Designing a nanobody against an actinomycete carrier domain-containing protein

Target, a carrier domain-containing protein from Actinomycetes: MTEASWPERFEAVLRSLIPLLPADEPLAPDLKLQQAGLDSLATVNLLIELEDTFDITFPDEMLKASTVSTPAALWATLDGLIALSGDRSGRG

Starting nanobody (numbered sequentially, not by an antibody scheme): EVQLQASGGGLVQAGGSLRLSCAASRSISSVKVMGWYRQAPGKQRELVASIFREVLPLYPDSVKGRFAISRDNAENTVYLQMNSLKPEDTAVYYCNTQRGRNDFFWGQGTQVTVSS

Predicted starting complex, target first:
Amino acid sequence: MTEASWPERFEAVLRSLIPLLPADEPLAPDLKLQQAGLDSLATVNLLIELEDTFDITFPDEMLKASTVSTPAALWATLDGLIALSGDRSGRG
Amino acid sequence: EVQLQASGGGLVQAGGSLRLSCAASRSISSVKVMGWYRQAPGKQRELVASIFREVLPLYPDSVKGRFAISRDNAENTVYLQMNSLKPEDTAVYYCNTQRGRNDFFWGQGTQVTVSS
Repeated sequence: MTEASWPERFEAVLRSLIPLLPADEPLAPDLKLQQAGLDSLATVNLLIELEDTFDITFPDEMLKASTVSTPAALWATLDGLIALSGDRSGRG
Repeated sequence: EVQLQASGGGLVQAGGSLRLSCAASRSISSVKVMGWYRQAPGKQRELVASIFREVLPLYPDSVKGRFAISRDNAENTVYLQMNSLKPEDTAVYYCNTQRGRNDFFWGQGTQVTVSS
């Protein structure tokens, strides 16, 4: 079992919006989220919850289908945004 | 509080088009998500279009390619262009704003009836 590459709170948000993924099945980095049940409403809710949870704003150029295609793609975008917003906080 | 008024519904033949408008009582420029839902008799209200800020429209497969949502923040208005209408699109259509996963504000609906 490989280590998760993202924080537990990211995984919790994502799992809450793809209920067809069994709780005991690992969240694969390359899982195609739309095929796993991430429909249009869930996608909207995912973006809202991630912005709230991580206190970030997705730039307009990153609001596209490829950004929400897999857990790895979504985390890569989010991790970069957190690093930028966290330069003045979160260092302690 | 914001008030939302949907309009533009009516009777149209299958294959036709309608454009719905949703006027807001105050500025929508800071509203994160706006959407259109519909409810047919005896059915649950369902999403037909959502737009995250001004840039990411999202649609269920049942309307993808046929419906288009847009926002005009300067006119405080959200639109739904409905093309290639089918009888199963018959419903009351509602617009909303959304601030959180369970934090919605709803407008009054407008009836769309598609005859064969």

Nothing here has been tested at the bench: every structure and every effect on binding is a computed prediction.

1. What happens when the binder's CDR3 takes R101Y and N102R? Result: The mutant ranks worse than the starting design. Binder Arg101 hydrogen-bonds to target Ser16, lies against Leu17 and Asn45, and forms a salt bridge with Glu49. Tyrosine still rests on Asn45 and Glu49 but lacks the charge and loses the hydrogen bonds, a likely cost. Neither residue at binder position 102 engages the target steadily.

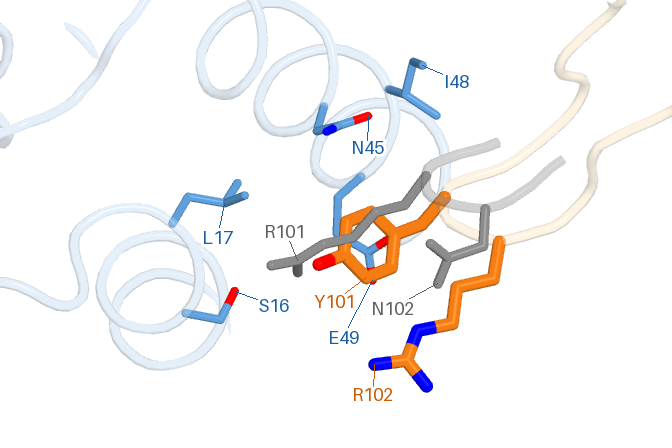
R101Y and N102R near target Ser16, Asn45 and Glu49, with old side chains gray, new ones orange and target residues blue. These views use one predicted model apiece and draw its polar contacts as dashes; some don't hold up in repeat predictions, and the text doesn't count them.

2. How do S50T, V55F and Y59R fare in CDR2? Result: The ranking is essentially unchanged, so the starting design remains the incumbent. Thr50 meets target Ser40 and Val44, where serine only grazed Val44. Phe55 keeps target Leu63 and trades Asp60 for Leu47 and Lys64, while Arg59 preserves the backbone hydrogen bond to Ser40. Binder Leu56 loses target Leu63, so gains and losses may cancel.

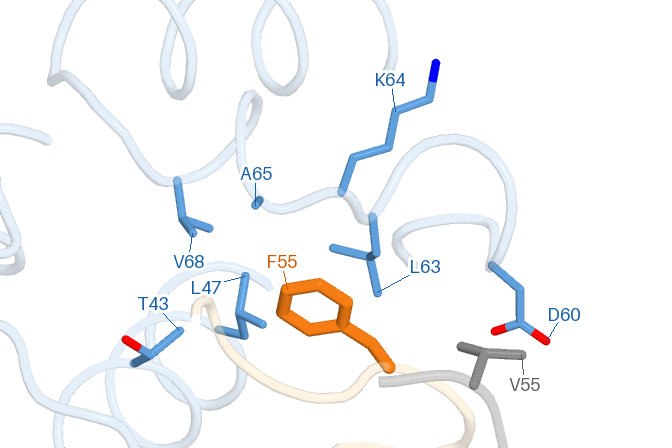
V55F beside target Leu47, Asp60, Leu63 and Lys64.

3. What about L56F and L58N in CDR2, with Q98F in CDR3? Result: This mutant underperforms in silico. Phe56 extends from target Leu63 to Thr43, Leu47 and Lys64, but the polar Asn58 loses Thr43, and Phe98 cannot make glutamine's hydrogen bond to target Asn45. Binder Arg101 also leaves target Ser16 and Leu17. These losses may outweigh the broader contact at position 56.

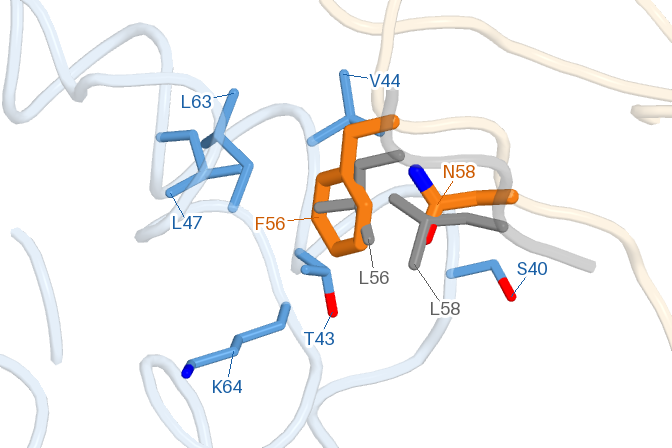
L56F and L58N with target Ser40, Thr43, Val44, Leu47 and Leu63.

4. Where do S50Y, F52L and R53N take CDR2? Result: Binding is predicted to be far worse. Binder Phe52 normally rests on target Leu47, Glu51 and Leu63, while Arg53 pairs with Glu51 and Asp60 and hydrogen-bonds to the Phe58 backbone. The mutant has no reliable modelled placement, so we cannot tell whether the lost ring, the lost charge or the added bulk at position 50 matters most.

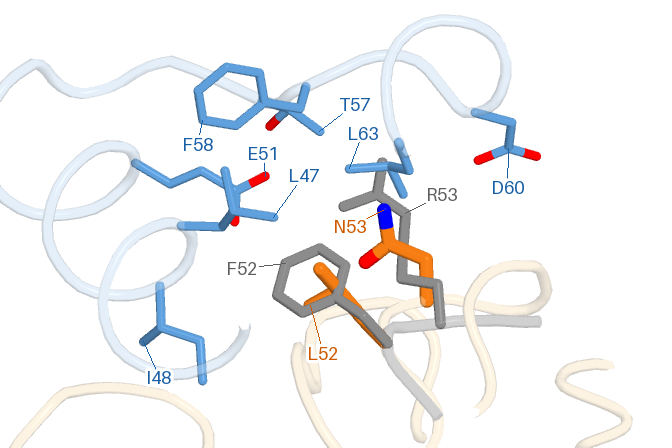
F52L and R53N near target Leu47, Glu51, Asp60 and Leu63.

5. Suppose F52Y is paired with R101A? Result: The pair is expected to hurt. Tyr52 keeps target Leu47 and Leu63 and hydrogen-bonds to Glu51. Ala101, however, only brushes target Ile48 and Glu49, giving up arginine's salt bridge and hydrogen bonds. That makes the alanine the likelier cause.

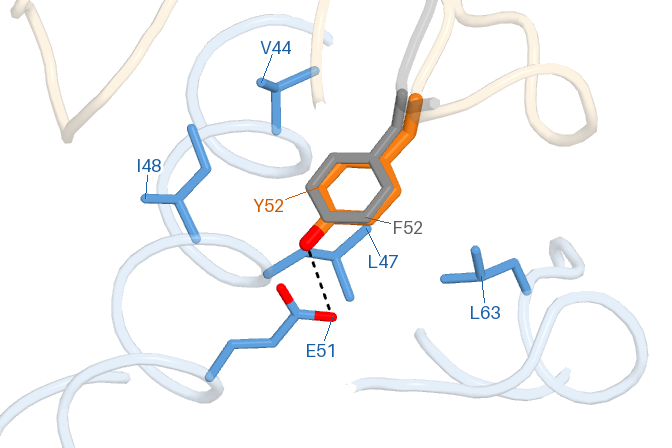
F52Y with target Leu47, Glu51 and Leu63.

6. What is the effect of V55N and Y59H in CDR2? Result: They are predicted to impair binding. Asn55 stays against target Asp60 but loses valine's hydrophobic contact with Leu63, which may contribute. His59 keeps the hydrogen bond to target Ser40, since it comes from the binder's backbone.

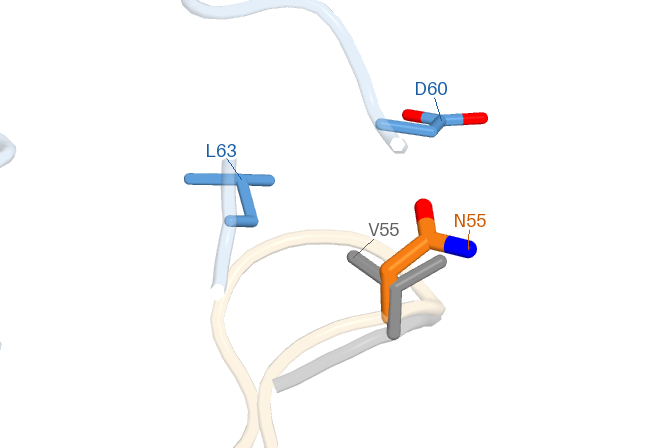
V55N beside target Asp60 and Leu63.

7. How does V33Y in CDR1 combine with F52I? Result: The mutant ranks far worse. In the incumbent, the compact Val33 sits against target Val44 and Ile48, where tyrosine may be too large. Isoleucine, meanwhile, removes the ring that meets target Leu47 and Leu63. No dependable complex emerges to distinguish these explanations.

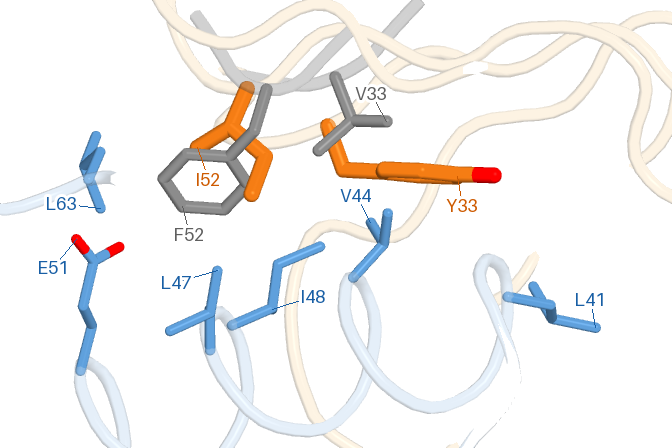
V33Y and F52I near target Val44, Leu47, Ile48 and Leu63.

8. What follows from F52W and L56Y? Result: Predicted binding is worse. Trp52 adds target Ile48 to phenylalanine's partners, and Tyr56 reaches Lys64 as well as Leu63, though binder Val55 loses target Leu63. The contacts do not readily explain the decline; touching more of the target is no guarantee of a better fit.

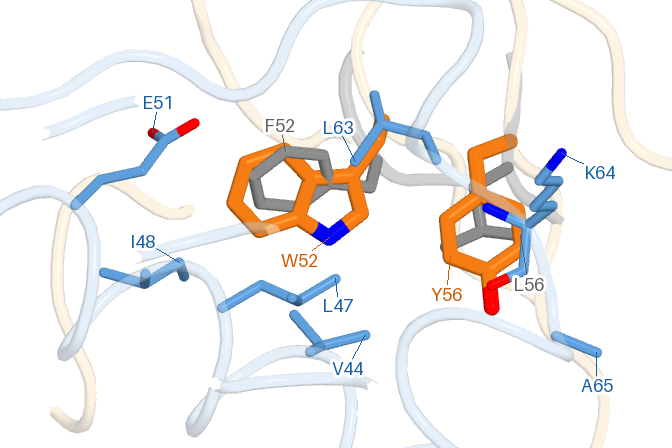
F52W and L56Y with target Leu47, Ile48, Leu63 and Lys64.

9. And R53G together with L56F? Result: This mutant outperforms the incumbent in silico and replaces it, carrying both substitutions forward. Gly53 gives up the salt bridges to target Glu51 and Asp60 and the hydrogen bond to the Phe58 backbone. Phe56 spreads from target Leu63 across Leu47, Lys64, Ala65 and Val68, a largely nonpolar patch suited to a ring. That coverage may outweigh the lost ion pairs, or glycine may let the loop settle differently. Since L56F also appeared in the lower-ranked mutant 3, its company seems to matter.

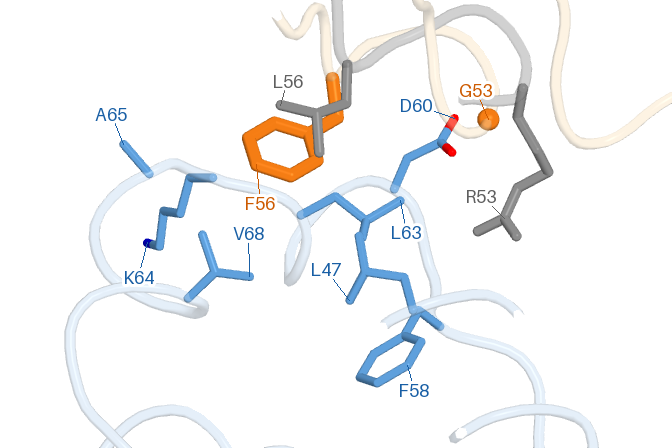
R53G and L56F with target Asp60, Leu63, Lys64, Ala65 and Val68.

10. What do F52V, L58I and Y59D do to CDR2? Result: They are expected to hurt greatly, and the binder cannot be placed with confidence. Valine is much smaller than Phe52, which now spans target Leu47, Ile48, Glu51 and Leu63. Isoleucine is a mild change from the leucine on target Thr43 and Val44, while Asp59 introduces a charge near Ser40. Every mutant without a ring at position 52 has fallen sharply, although each carries other substitutions.

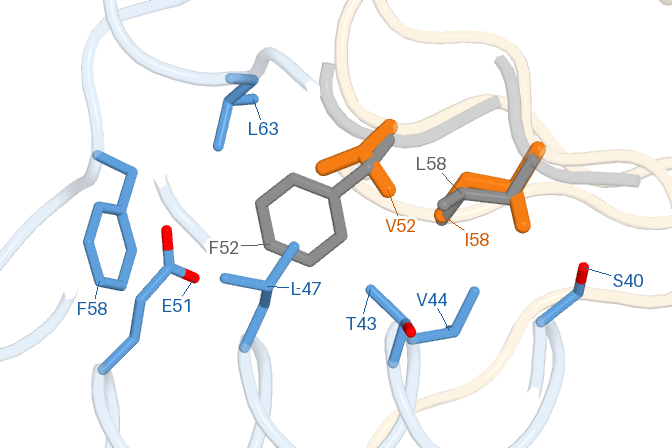
F52V and L58I near target Thr43, Val44, Leu47 and Leu63.

11. How does the design respond to K32H in CDR1, plus S50T and R101Q? Result: It ranks worse. His32 hydrogen-bonds to target Glu51 but loses lysine's salt bridge there and its bond to the Phe58 backbone. Gln101 retains only target Asn45, dropping Ser16, Leu17 and Glu49, while Thr50 sits more firmly on Val44. Removing positive charges that face the target's glutamates is the probable cost.

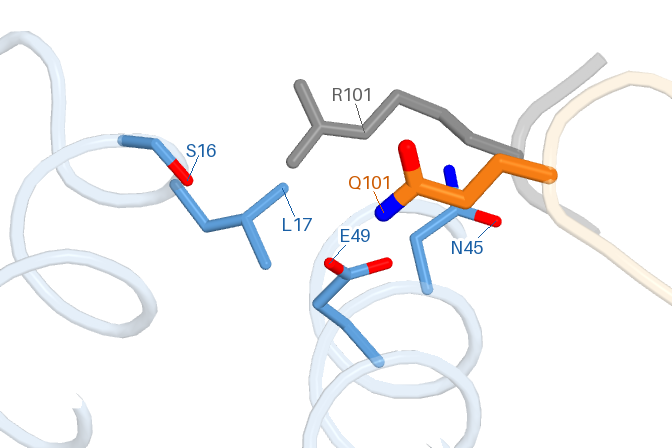
R101Q with target Ser16, Leu17, Asn45 and Glu49.

12. What comes of E54D and Y59H in CDR2? Result: The mutant is predicted to bind worse. Asp54, like the glutamate before it, holds a negative charge close to target Asp60, and His59 keeps the backbone hydrogen bond to target Ser40. These unchanged contacts leave the drop unexplained.

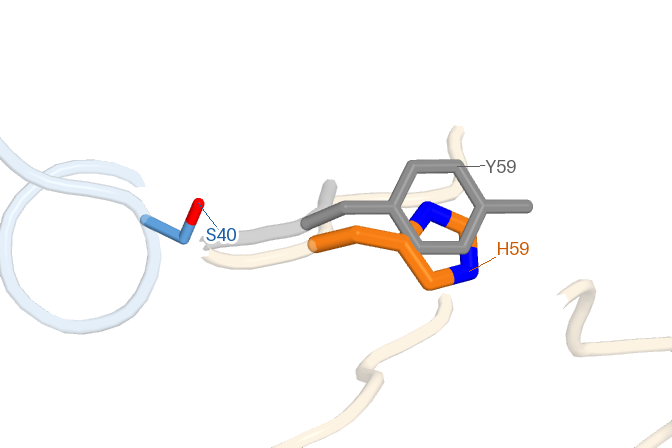
Y59H beside target Ser40.

13. Where do F52Y, V55T and L58I leave the design? Result: Together they are predicted to improve binding, and all three pass into the new incumbent. Tyr52 keeps the ring's contacts and adds hydrogen bonds to target Glu51 and the backbone of Leu47 and Ile48. Ile58 reaches target Ser40 as well as Thr43 and Val44, while Thr55 eases away from Asp60. Binder Tyr59 loses its hydrogen bond to target Ser40. The tyrosine's new bonds are a plausible gain, with Arg101 present here unlike in mutant 5, but no substitution is tested alone.

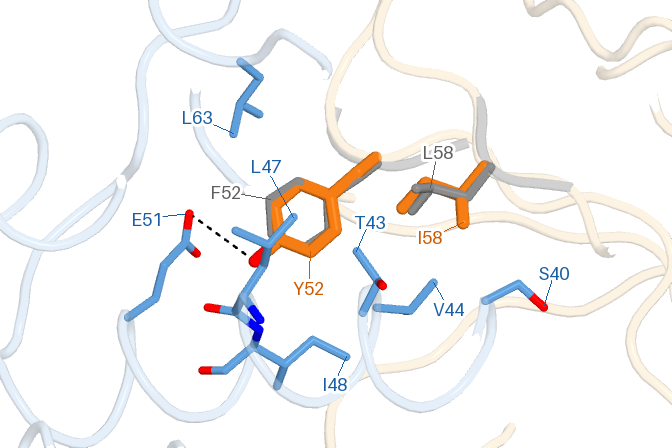
F52Y and L58I with target Ser40, Val44, Leu47, Ile48 and Glu51.

14. What if K32L, T55R and Y59S come together? Result: The mutant underperforms badly in silico, with no trustworthy binding geometry. Leucine cannot reproduce Lys32's salt bridge to target Glu51 or its hydrogen bond to the Phe58 backbone. Thr55 and Tyr59 only skim target Asp60 and Ser40, so the lysine is the natural suspect, though the bulky Arg55 could also interfere.

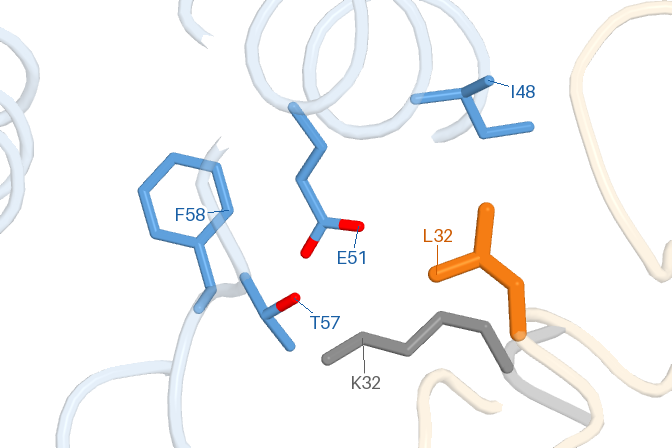
K32L laid onto the incumbent's pose, near target Glu51 and Phe58.

15. How does CDR2 fare with T55G and F56G? Result: The ranking is far worse, and the complex is too uncertain to read. Thr55 has little contact to lose, but Phe56 covers target Leu47, Leu63, Lys64 and Ala65. Removing that ring probably uncovers the patch, and adjacent glycines may also leave the loop too flexible.

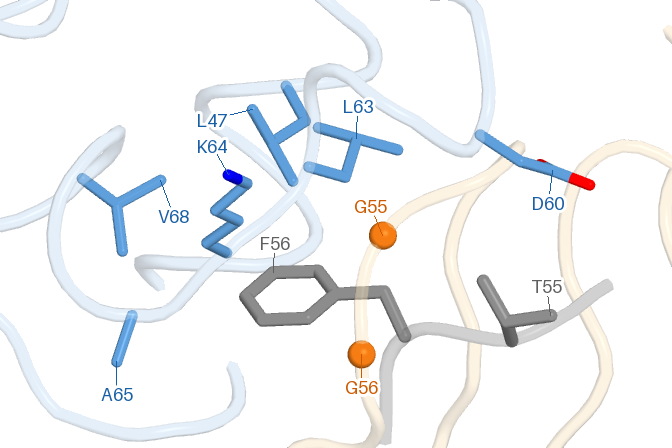
T55G and F56G laid onto the incumbent's pose, near target Leu47, Asp60, Leu63 and Lys64.

16. What about F56W with Y59F? Result: These substitutions are predicted to impair binding severely. Trp56 keeps target Leu47, Leu63 and Lys64 but exchanges Ala65 for Thr43, which binder Ile58 no longer touches. Phe59, like tyrosine, scarcely meets target Ser40. The larger ring may fit less well, but such modest shifts hardly explain so large a fall.

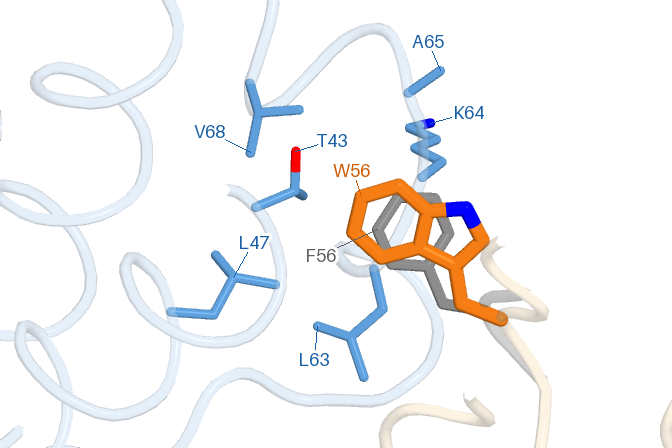
F56W with target Thr43, Leu47, Leu63, Lys64 and Ala65.

The best design is mutant 13, carrying F52Y, R53G, V55T, L56F and L58I. It ranks better than the start, and its interface is predicted with moderate confidence.

Final nanobody: EVQLQASGGGLVQAGGSLRLSCAASRSISSVKVMGWYRQAPGKQRELVASIYGETFPIYPDSVKGRFAISRDNAENTVYLQMNSLKPEDTAVYYCNTQRGRNDFFWGQGTQVTVSS

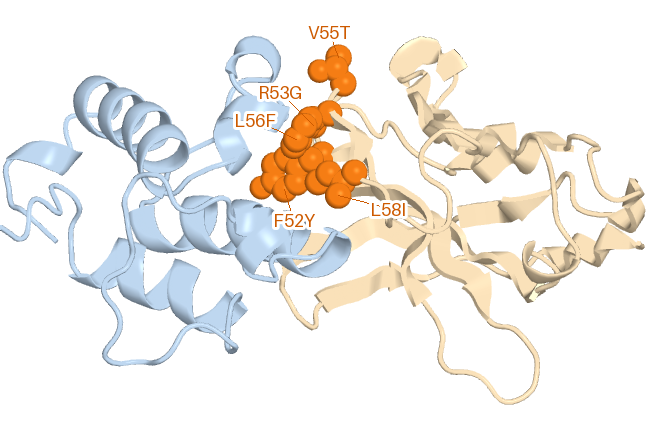
The whole final complex, with the target pale blue, the binder pale orange and side chains that differ from the start as orange spheres.

What does this target want from a binder? The predictions favor aromatic rings in CDR2: tyrosine at position 52, lying on target Leu47, Ile48 and Leu63 while hydrogen-bonding to Glu51, and phenylalanine at 56, alongside Gly53, covering the patch around Leu63. Compact hydrophobic binder residues continue this surface, with Val33 on target Ile48 and Ile58 on Thr43 and Val44. Around it, they favor binder Lys32 and Arg101 opposite target Glu51 and Glu49, and Gln98 bonded to target Asn45. The salt bridges of binder Arg53 appear dispensable.

The changes to avoid, by these predictions, are losing the ring at 52 or 56, enlarging either to tryptophan, and replacing Lys32 or Arg101. Because substitutions always came in groups, each preference is an inference from those combinations.